The target is a PBP domain-containing protein from Gammaproteobacteria, with this sequence: MVIAGPAMASDDESTVVLVAHVDVETQRLTRDTTRALFAMRQRSWPDGMAVRVFVLDNNHPVHARFAKERLGVYPHQLQLAWDRMVFSGTGQAPMRAFTQPDMLERLATTPGALGYLEREYLDDRVQVIAIE

We start from this antibody Fv, numbered sequentially along each chain: VH: QVQLVQSGAEVKKPGASVKVSCKASGYTFTDYRMHWVRQAPGQGLEWMGRIVPMTGKTKYAPRLQDRVTMTRDTSTSTVYMELSSLRSEDTAVYYCARLHFKVPGSTDYWGQGTTVTVSS VL: DVVMTQSPLSLPVTLGQPASISCKSSQSLDLSDGYTFLNWFQQRPGQSPRRLIYEVSNRSSGVPDRFSGSGSGTDFTLKISRVEAEDVGVYYCMQKLNNLPTFGQGTRLEIK

Here is the predicted structure of the unmutated complex.
């Protein structure tokens, strides 16, 4: 049995938020829809626009915090979901960003992009999407 | 240093159209939304719309949607706002603005304003 | 469209006294994610508007601490703890639900 330990740093001013390219019209997502998008089970925003999902590396602490706190899953559960789709030929894994500044640049320059950042990494080239 | 420089004042007759330009410098033009806001004499601010320069995607205030068109030229880092079927109530100062929404330390940048006068 | 209603529309204040401006929205501006896109702008005579407050209560860079914002849901308030001569101007609240910004009508602050 594997237990994910609590992340002590997750309670400070560095909240992890859902972030999108500024051309995205959607402003709010349900938790279920957000999970479906990051699991790559849903390939479009609710309004039909194509989505381009970016994630940090599995062992990146911000990825772990996002997965646990916002999606209610562990990073390995997401990876297993992606691996199954890739192996079966029914889908693909999200694109990777290496650092939070890299994530910001990818989100800012990719129409329809969806990812996440700690709040202090935001700038006005991107927008926050609320999770209900 | 960020600058937004707008075209000069215009006097128009009712029924005509006006096209105001806003040339951006000092930053990567395609990375930021550009907004248009107008202000009639003695009146408050009215958001007209915005454009995403990277894609050309626009969103307009519903009240103006029939009459406003925003375009951009990425080669000259310039945004345009065109308002058609002008009426006397369209007399206003028209601003382009690069507005922030959520980032500490970010600064809004406003053009100098373009006065458009609609008179018969 | 989300309608933003400010009160009062005219606010004469004695120097050194507090001022309070109310802004009400026609629908809740709260997002479950802790983001509320409610902003306050100041326009001094003859100048372009400038942002004072973003996300309800955060002061923009260079804004004195005598300015404070508060509120939630549909009710928001801008307070000036001690009005100074340089505070003369028009104050606007602004929201941007559904990426459709709308401004309040403005509150003209004047020194008595």
């Amino acid at each position: 049995m594997v237990i994910a330990g609590p992340a002590m740093a997750s309670d400070d001013e560095s909240t992890v938020v859902l972030v999108a390219h500024v051309d995205v019209e959607t402003q709010r997502l349900t938790r279920d829809t957000t999970r479906a998008l990051f699991a790559m089970r849903q390939r479009s925003w609710p309004d039909g626009m194509a989505v381009r999902v970016f994630v940090l590396d599995n062992n990146h602490p911000v990825h772990a915090r996002f997965a646990k706190e916002r999606l209610g899953v562990y990073p390995h559960q997401l990876q297993l979901a992606w691996d199954r789709m890739v192996f079966s030929g029914t889908g693909q894994a999200p694109m990777r960003a290496f650092t939070q500044p890299d994530m910001l640049e990818r989100l800012a320059t990719t129409p329809g992009a969806l990812g996440y950042l700690e709040r202090e990494y935001l700038d006005d080239r991107v927008q926050v999407i609320a999770i209900e | 240093q960020v600058q937004l420089v707008q075209s000069g004042a215009e006097v128009k007759k009712p029924g005509a159209s006006v096209k105001v330009s806003c040339k951006a410098s000092g930053y990567t033009f395609t990375d930021y939304r550009m907004h248009w806001v107008r202000q009639a004499p003695g009146q408050g601010l009215e958001w007209m719309g915005r454009i995403v320069p990277m894609t050309g995607k626009t969103k307009y205030a519903p009240r103006l949607q029939d009459r406003v068109t925003m375009t951009r030229d990425t080669s000259t880092s310039t945004v345009y706002m065109e308002l058609s079927s002008l009426r006397s109530e369209d007399t206003a100062v028209y601003y382009c603005a690069r507005l922030h929404f959520k980032v500490p330390g970010s600064t809004d940048y406003w053009g100098q304003g373009t006065t458009v006068t609609v008179s018969s | 469209d989300v309608v933003m209603t400010q009160s009062p529309l005219s606010l004469p204040v004695t120097l050194g006294q507090p001022a309070s401006i109310s802004c009400k929205s026609s629908q809740s501006l709260d997002l479950s994610d802790g983001y509320t896109f409610l902003n306050w702008f100041q326009q001094r005579p003859g100048q372009s508007p400038r942002r004072l407050i973003y996300e309800v209560s955060n002061r923009s860079s260079g804004v004195p601490d005598r300015f404070s914002g508060s509120g939630s849901g549909t009710d928001f308030t801008l307070k000036i703890s001690r009005v100074e001569a340089e505070d003369v101007g028009v104050y606007y609240c602004m929201q941007k639900l559904n990426n459709l910004p709308t401004f309040g009508q403005g509150t003209r602050l004047e020194i008595k």

All the structures are predicted, and each verdict on binding is computed from them rather than measured.

Our first variant combines heavy Y32E and heavy M54Y, and it is a poorer predicted binder than the start. Heavy Y32 lies against target D124 and R125, while heavy M54 rests on target T109. The variant has no reliable predicted placement, so we cannot read its new contacts or say which edit is responsible.

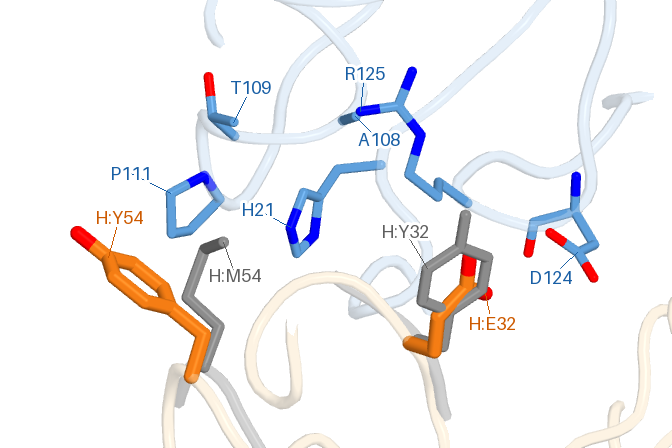
Heavy M54Y and Y32E are laid onto the earlier pose, with old side chains gray, new ones orange, and target H21, A108, T109, P111, D124 and R125 blue. The close-ups each come from a single predicted structure, whose polar contacts are dashed; a bond that most other predictions lack is treated as absent in the text.

Now take heavy V52T. Predicted binding is greatly reduced relative to the parent sequence, by which I mean the best design so far. The valine sits against target V22, and with threonine the complex becomes uncertain. These side chains are nearly the same size, so the likely problem is a hydroxyl replacing a methyl at a hydrophobic contact.

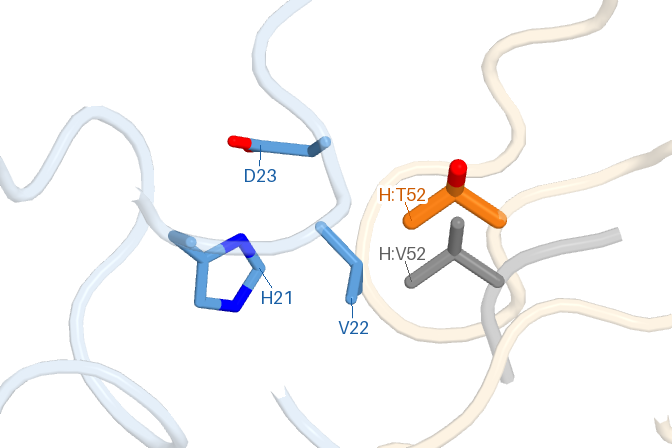
Heavy V52T is shown with target H21, V22 and D23.

Next we pair heavy Y32H with heavy R50V, a combination strongly disfavored by the calculation. In the parent sequence, the tyrosine meets target D124 and R125, and the arginine forms a salt bridge with target E25. No trustworthy pose emerges for the variant. Valine cannot make that bridge, which may well contribute, but the histidine could share the blame.

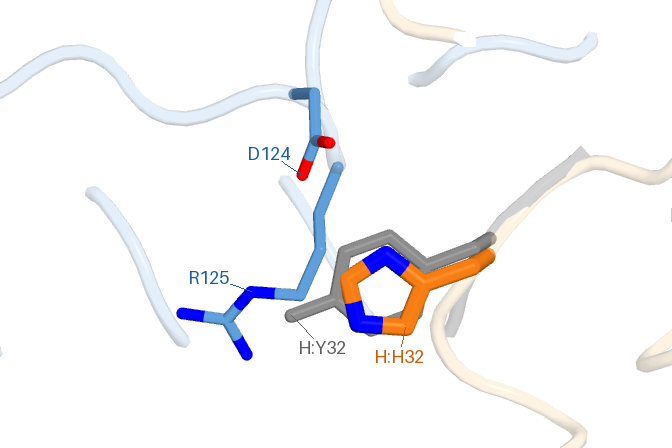
Heavy Y32H is laid onto the earlier pose beside target D124 and R125.

With light N99T, in CDR-L3, the antibody is predicted to bind far more weakly. The asparagine only grazes target V24, E25 and Q27, and the threonine variant cannot be placed with confidence. Such faint contacts do not explain so large a loss.

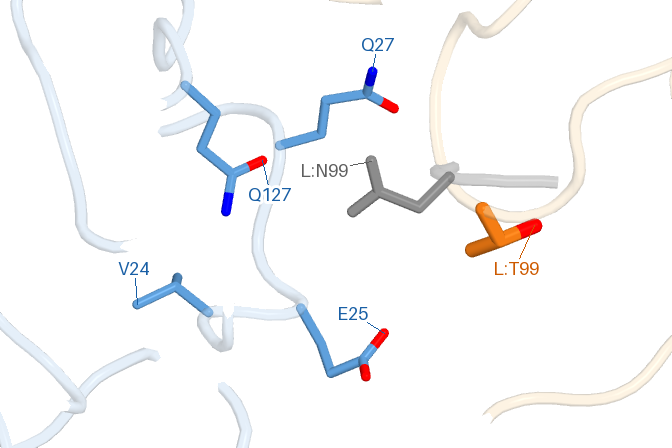
Light N99T is overlaid on the earlier pose with target V24, E25, Q27 and Q127.

What about heavy M54E on its own? It gives a much poorer predicted binder. Methionine offers target T109 a flexible, nonpolar surface, and glutamate puts a charge in its place. The new geometry is uncertain, but I would infer that this spot suits a pliable hydrophobic side chain, which also fits the earlier pair containing the more rigid tyrosine.

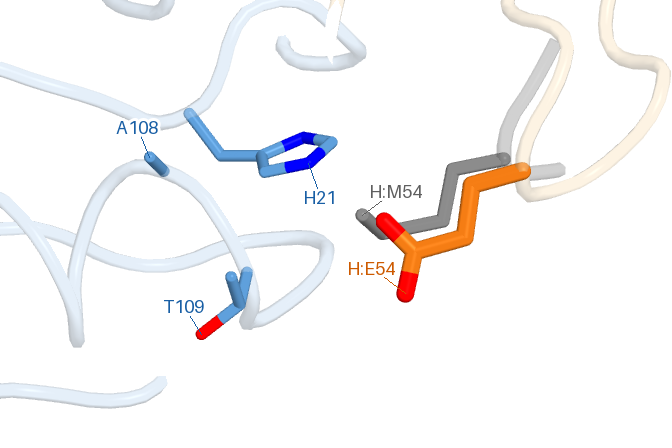
Heavy M54E is laid onto the earlier pose near target H21, A108 and T109.

Moving to the base of CDR-H3, we have heavy R98G, and predicted binding is sharply reduced. The arginine pairs its charge with target D124, while the glycine variant finds no convincing pose. Removing the side chain rules out that salt bridge and may also loosen the loop.

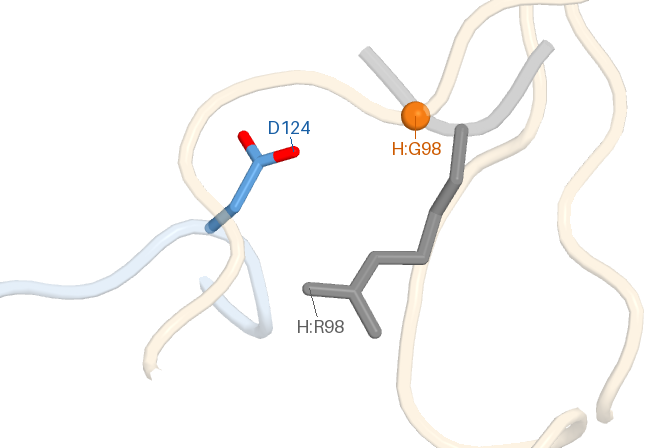
Heavy R98G appears with target D124.

The next edit is light Y35L, in CDR-L1, and it is favored by the calculation. Tyrosine contacts target R119 and V128. Leucine keeps V128 and trades R119 for target A130, so it now rests on small nonpolar residues of one strand. A compact aliphatic side chain probably fits that surface better than a long ring with a polar tip. Light L35 joins the parent sequence.

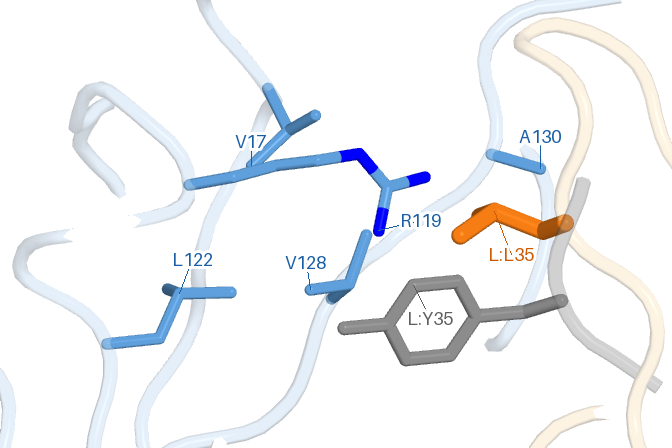
Light Y35L is shown among target V17, R119, L122, V128 and A130.

On that background, heavy T55R together with light F37E is predicted to bind much more weakly. The threonine nestles against target D23 and P111, and the phenylalanine against target Q27. Both edits put a charge at a packing contact, and the arginine adds length too. Without a dependable pose or separate variants, we cannot divide the loss between them.

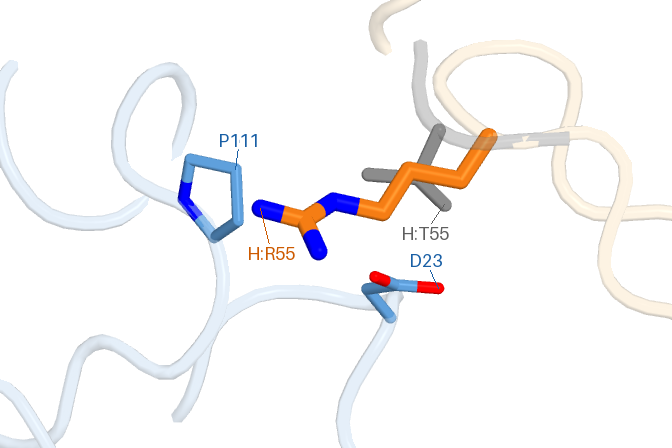
Heavy T55R is drawn beside target D23 and P111.

Back in CDR-H3, heavy K102Q makes a better predicted binder. In the starting model, this lysine hydrogen bonds to the backbone of target V126, but in the current parent sequence it merely brushes target L122. Glutamine makes an equally faint contact with target R119. Removing a positive charge near that arginine might help, although the contacts do not settle the matter. We carry heavy Q102 forward alongside light L35.

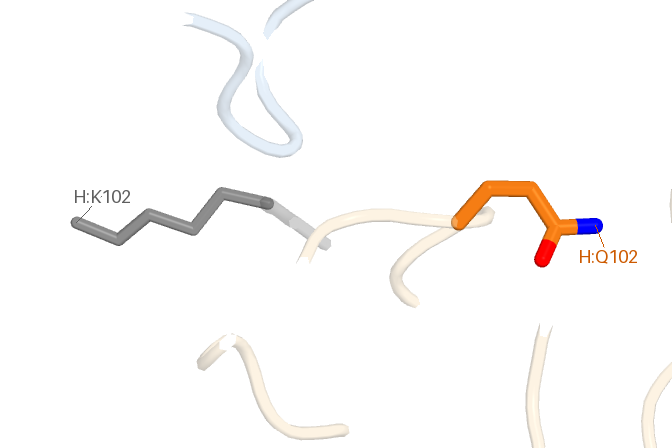
Heavy K102Q is shown with the old binder laid onto the new pose and no target residue close enough to draw.

Consider light L31Y, where predicted binding is essentially unchanged. Leucine leans on target A130, and so does tyrosine. The ring apparently supplies a similar nonpolar surface without adding anything useful, and we keep the leucine.

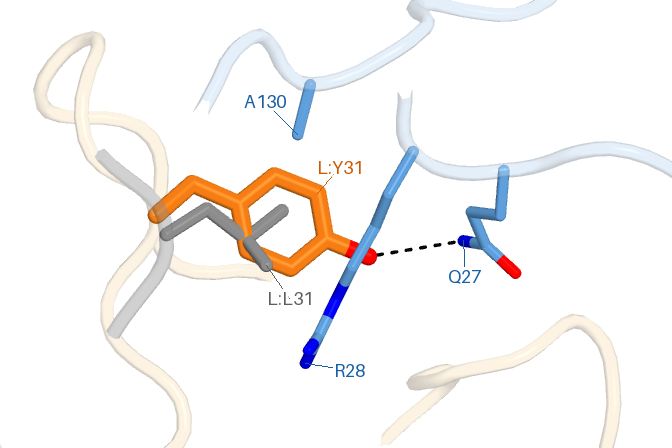
Light L31Y appears with target Q27, R28 and A130.

Heavy T58L comes next, and the calculation has no real preference. Threonine and leucine both just skim target E25. The position seems to lie at the margin of the interface, where this change in polarity matters little. The parent sequence stays as it is.

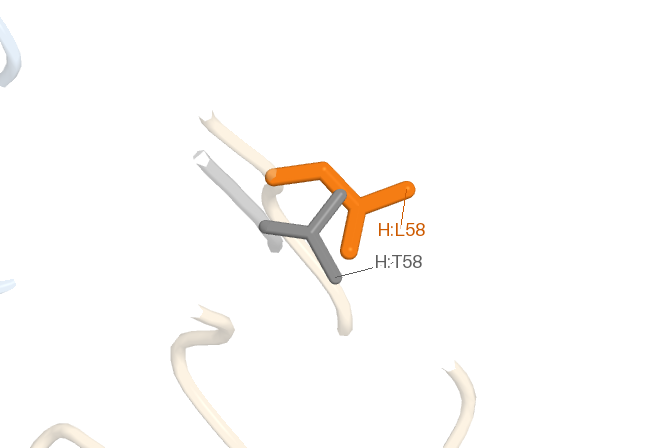
Heavy T58L is shown without target residues, none being near enough to draw.

Now we introduce two tyrosines, heavy T55Y and light S32Y, and the variant is heavily disfavored by the calculation. Heavy T55 fits against target D23 and P111, while light S32 hydrogen bonds to the backbone of target I131 and E132. Large rings could crowd either of these close approaches, but the resulting complex is too uncertain to show which.

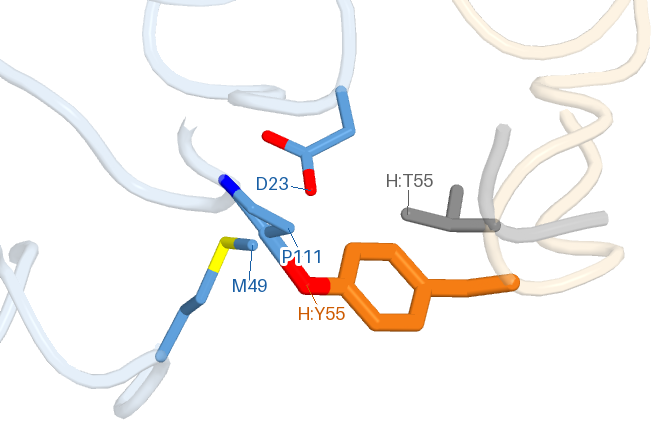
Heavy T55Y is drawn with target D23, M49 and P111.

When heavy P104S is combined with light F37V, predicted binding is improved. Neither proline nor serine at heavy 104 has a lasting contact with the target, and the smaller valine largely withdraws from target Q27. Elsewhere, heavy H100 gains a hydrogen bond to the backbone of target V126 and light L31 settles against target Q27, while light S32 loses its bond to the backbone of target E132.

This suggests that the loops reseat themselves on the target, though we cannot credit either edit alone. Both enter the parent sequence.

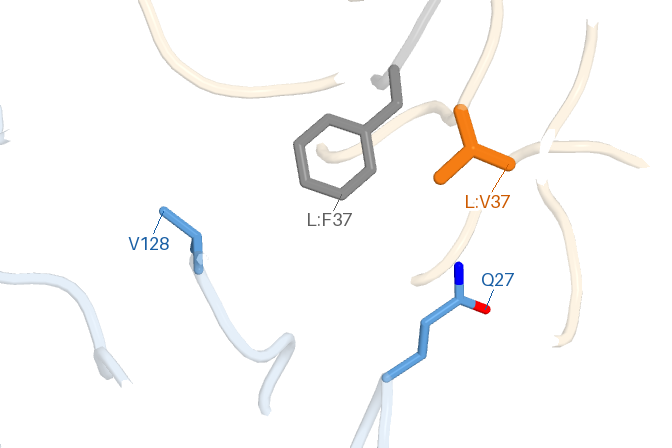
Light F37V is shown beside target Q27 and V128.

With heavy S106R, we get a poorer predicted binder. Serine sits against target D124 and hydrogen bonds to it. Arginine makes only glancing contact with target L122, D123 and D124, and the bond from heavy H100 to target V126 disappears. You might expect a positive charge to suit those aspartates, but the side chain is probably too long for the space. We retain serine.

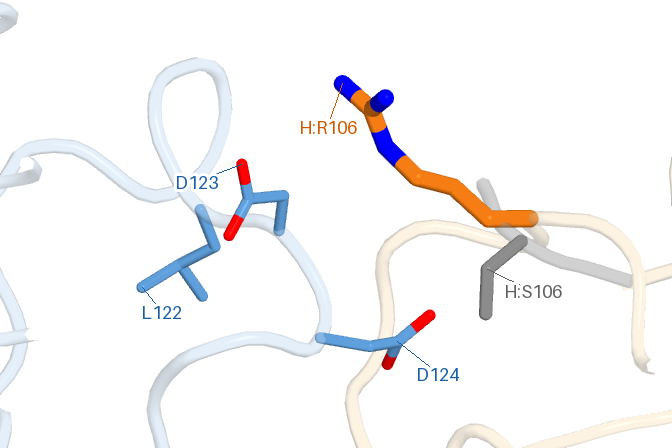
Heavy S106R appears with target L122, D123 and D124.

Turning to heavy T55M, we find predicted binding reduced. Threonine contacts both target D23 and P111, whereas methionine keeps only P111. A short, polar side chain seems to fit better here, which is consistent with the paired variants carrying arginine or tyrosine. The threonine stays.

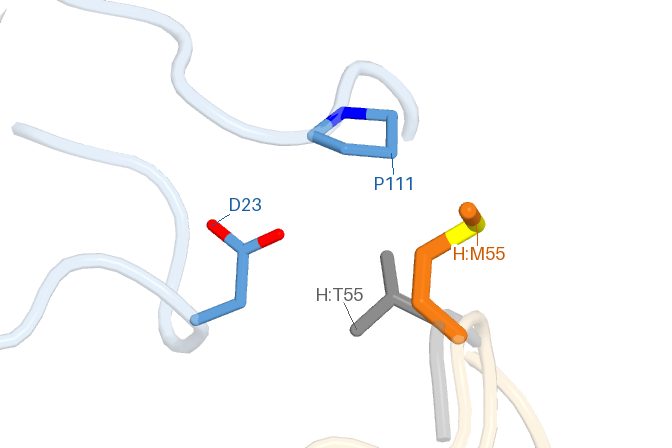
Heavy T55M is shown next to target D23 and P111.

The best design overall therefore carries light Y35L, light F37V, heavy K102Q and heavy P104S. It is a far better predicted binder than the start, although its modelled interface is only moderately confident.

Here is its sequence: VH: QVQLVQSGAEVKKPGASVKVSCKASGYTFTDYRMHWVRQAPGQGLEWMGRIVPMTGKTKYAPRLQDRVTMTRDTSTSTVYMELSSLRSEDTAVYYCARLHFQVSGSTDYWGQGTTVTVSS VL: DVVMTQSPLSLPVTLGQPASISCKSSQSLDLSDGLTVLNWFQQRPGQSPRRLIYEVSNRSSGVPDRFSGSGSGTDFTLKISRVEAEDVGVYYCMQKLNNLPTFGQGTRLEIK

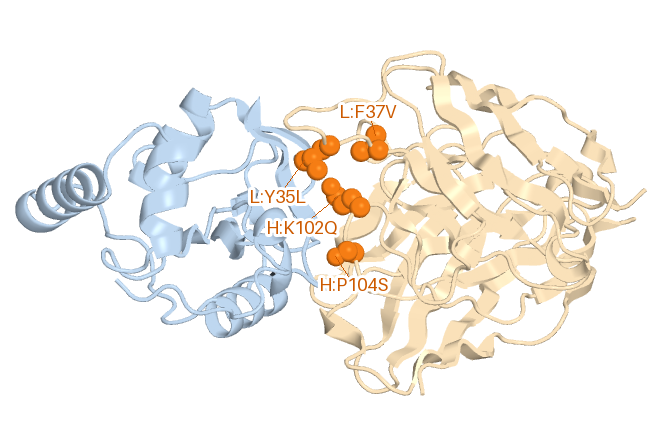
The whole final complex has the target in pale blue and the binder in pale orange, with side chains that differ from the start as orange spheres.

So what does this target want from a binder? The predictions favor complementary charges: heavy R98 against target D124, heavy R50 and K59 against target E25, heavy D31 against target R125, and light D33 against target R70. Of these, only heavy R98 is tested alone.

They also favor nonpolar side chains of modest bulk, with valine at heavy 52 for target V22, methionine at heavy 54 for target T109 and P111, and leucine at light 35 for target V128 and A130. Light 31 accepts either leucine or tyrosine.

Around those patches, the model has polar residues bonding to the target backbone. Heavy H100, heavy Q102, light S32 and light D33 follow the stretch from target V126 to I131, and light N99 reaches target E25. The calculation prefers glutamine to lysine at heavy 102, and asparagine to threonine at light 99.

Finally, the predictions argue against a hydroxyl at heavy 52, a negative charge at heavy 54, removal of the arginine at heavy 98, and long side chains at heavy 55 or 106, where small polar residues sit close to the target's aspartates.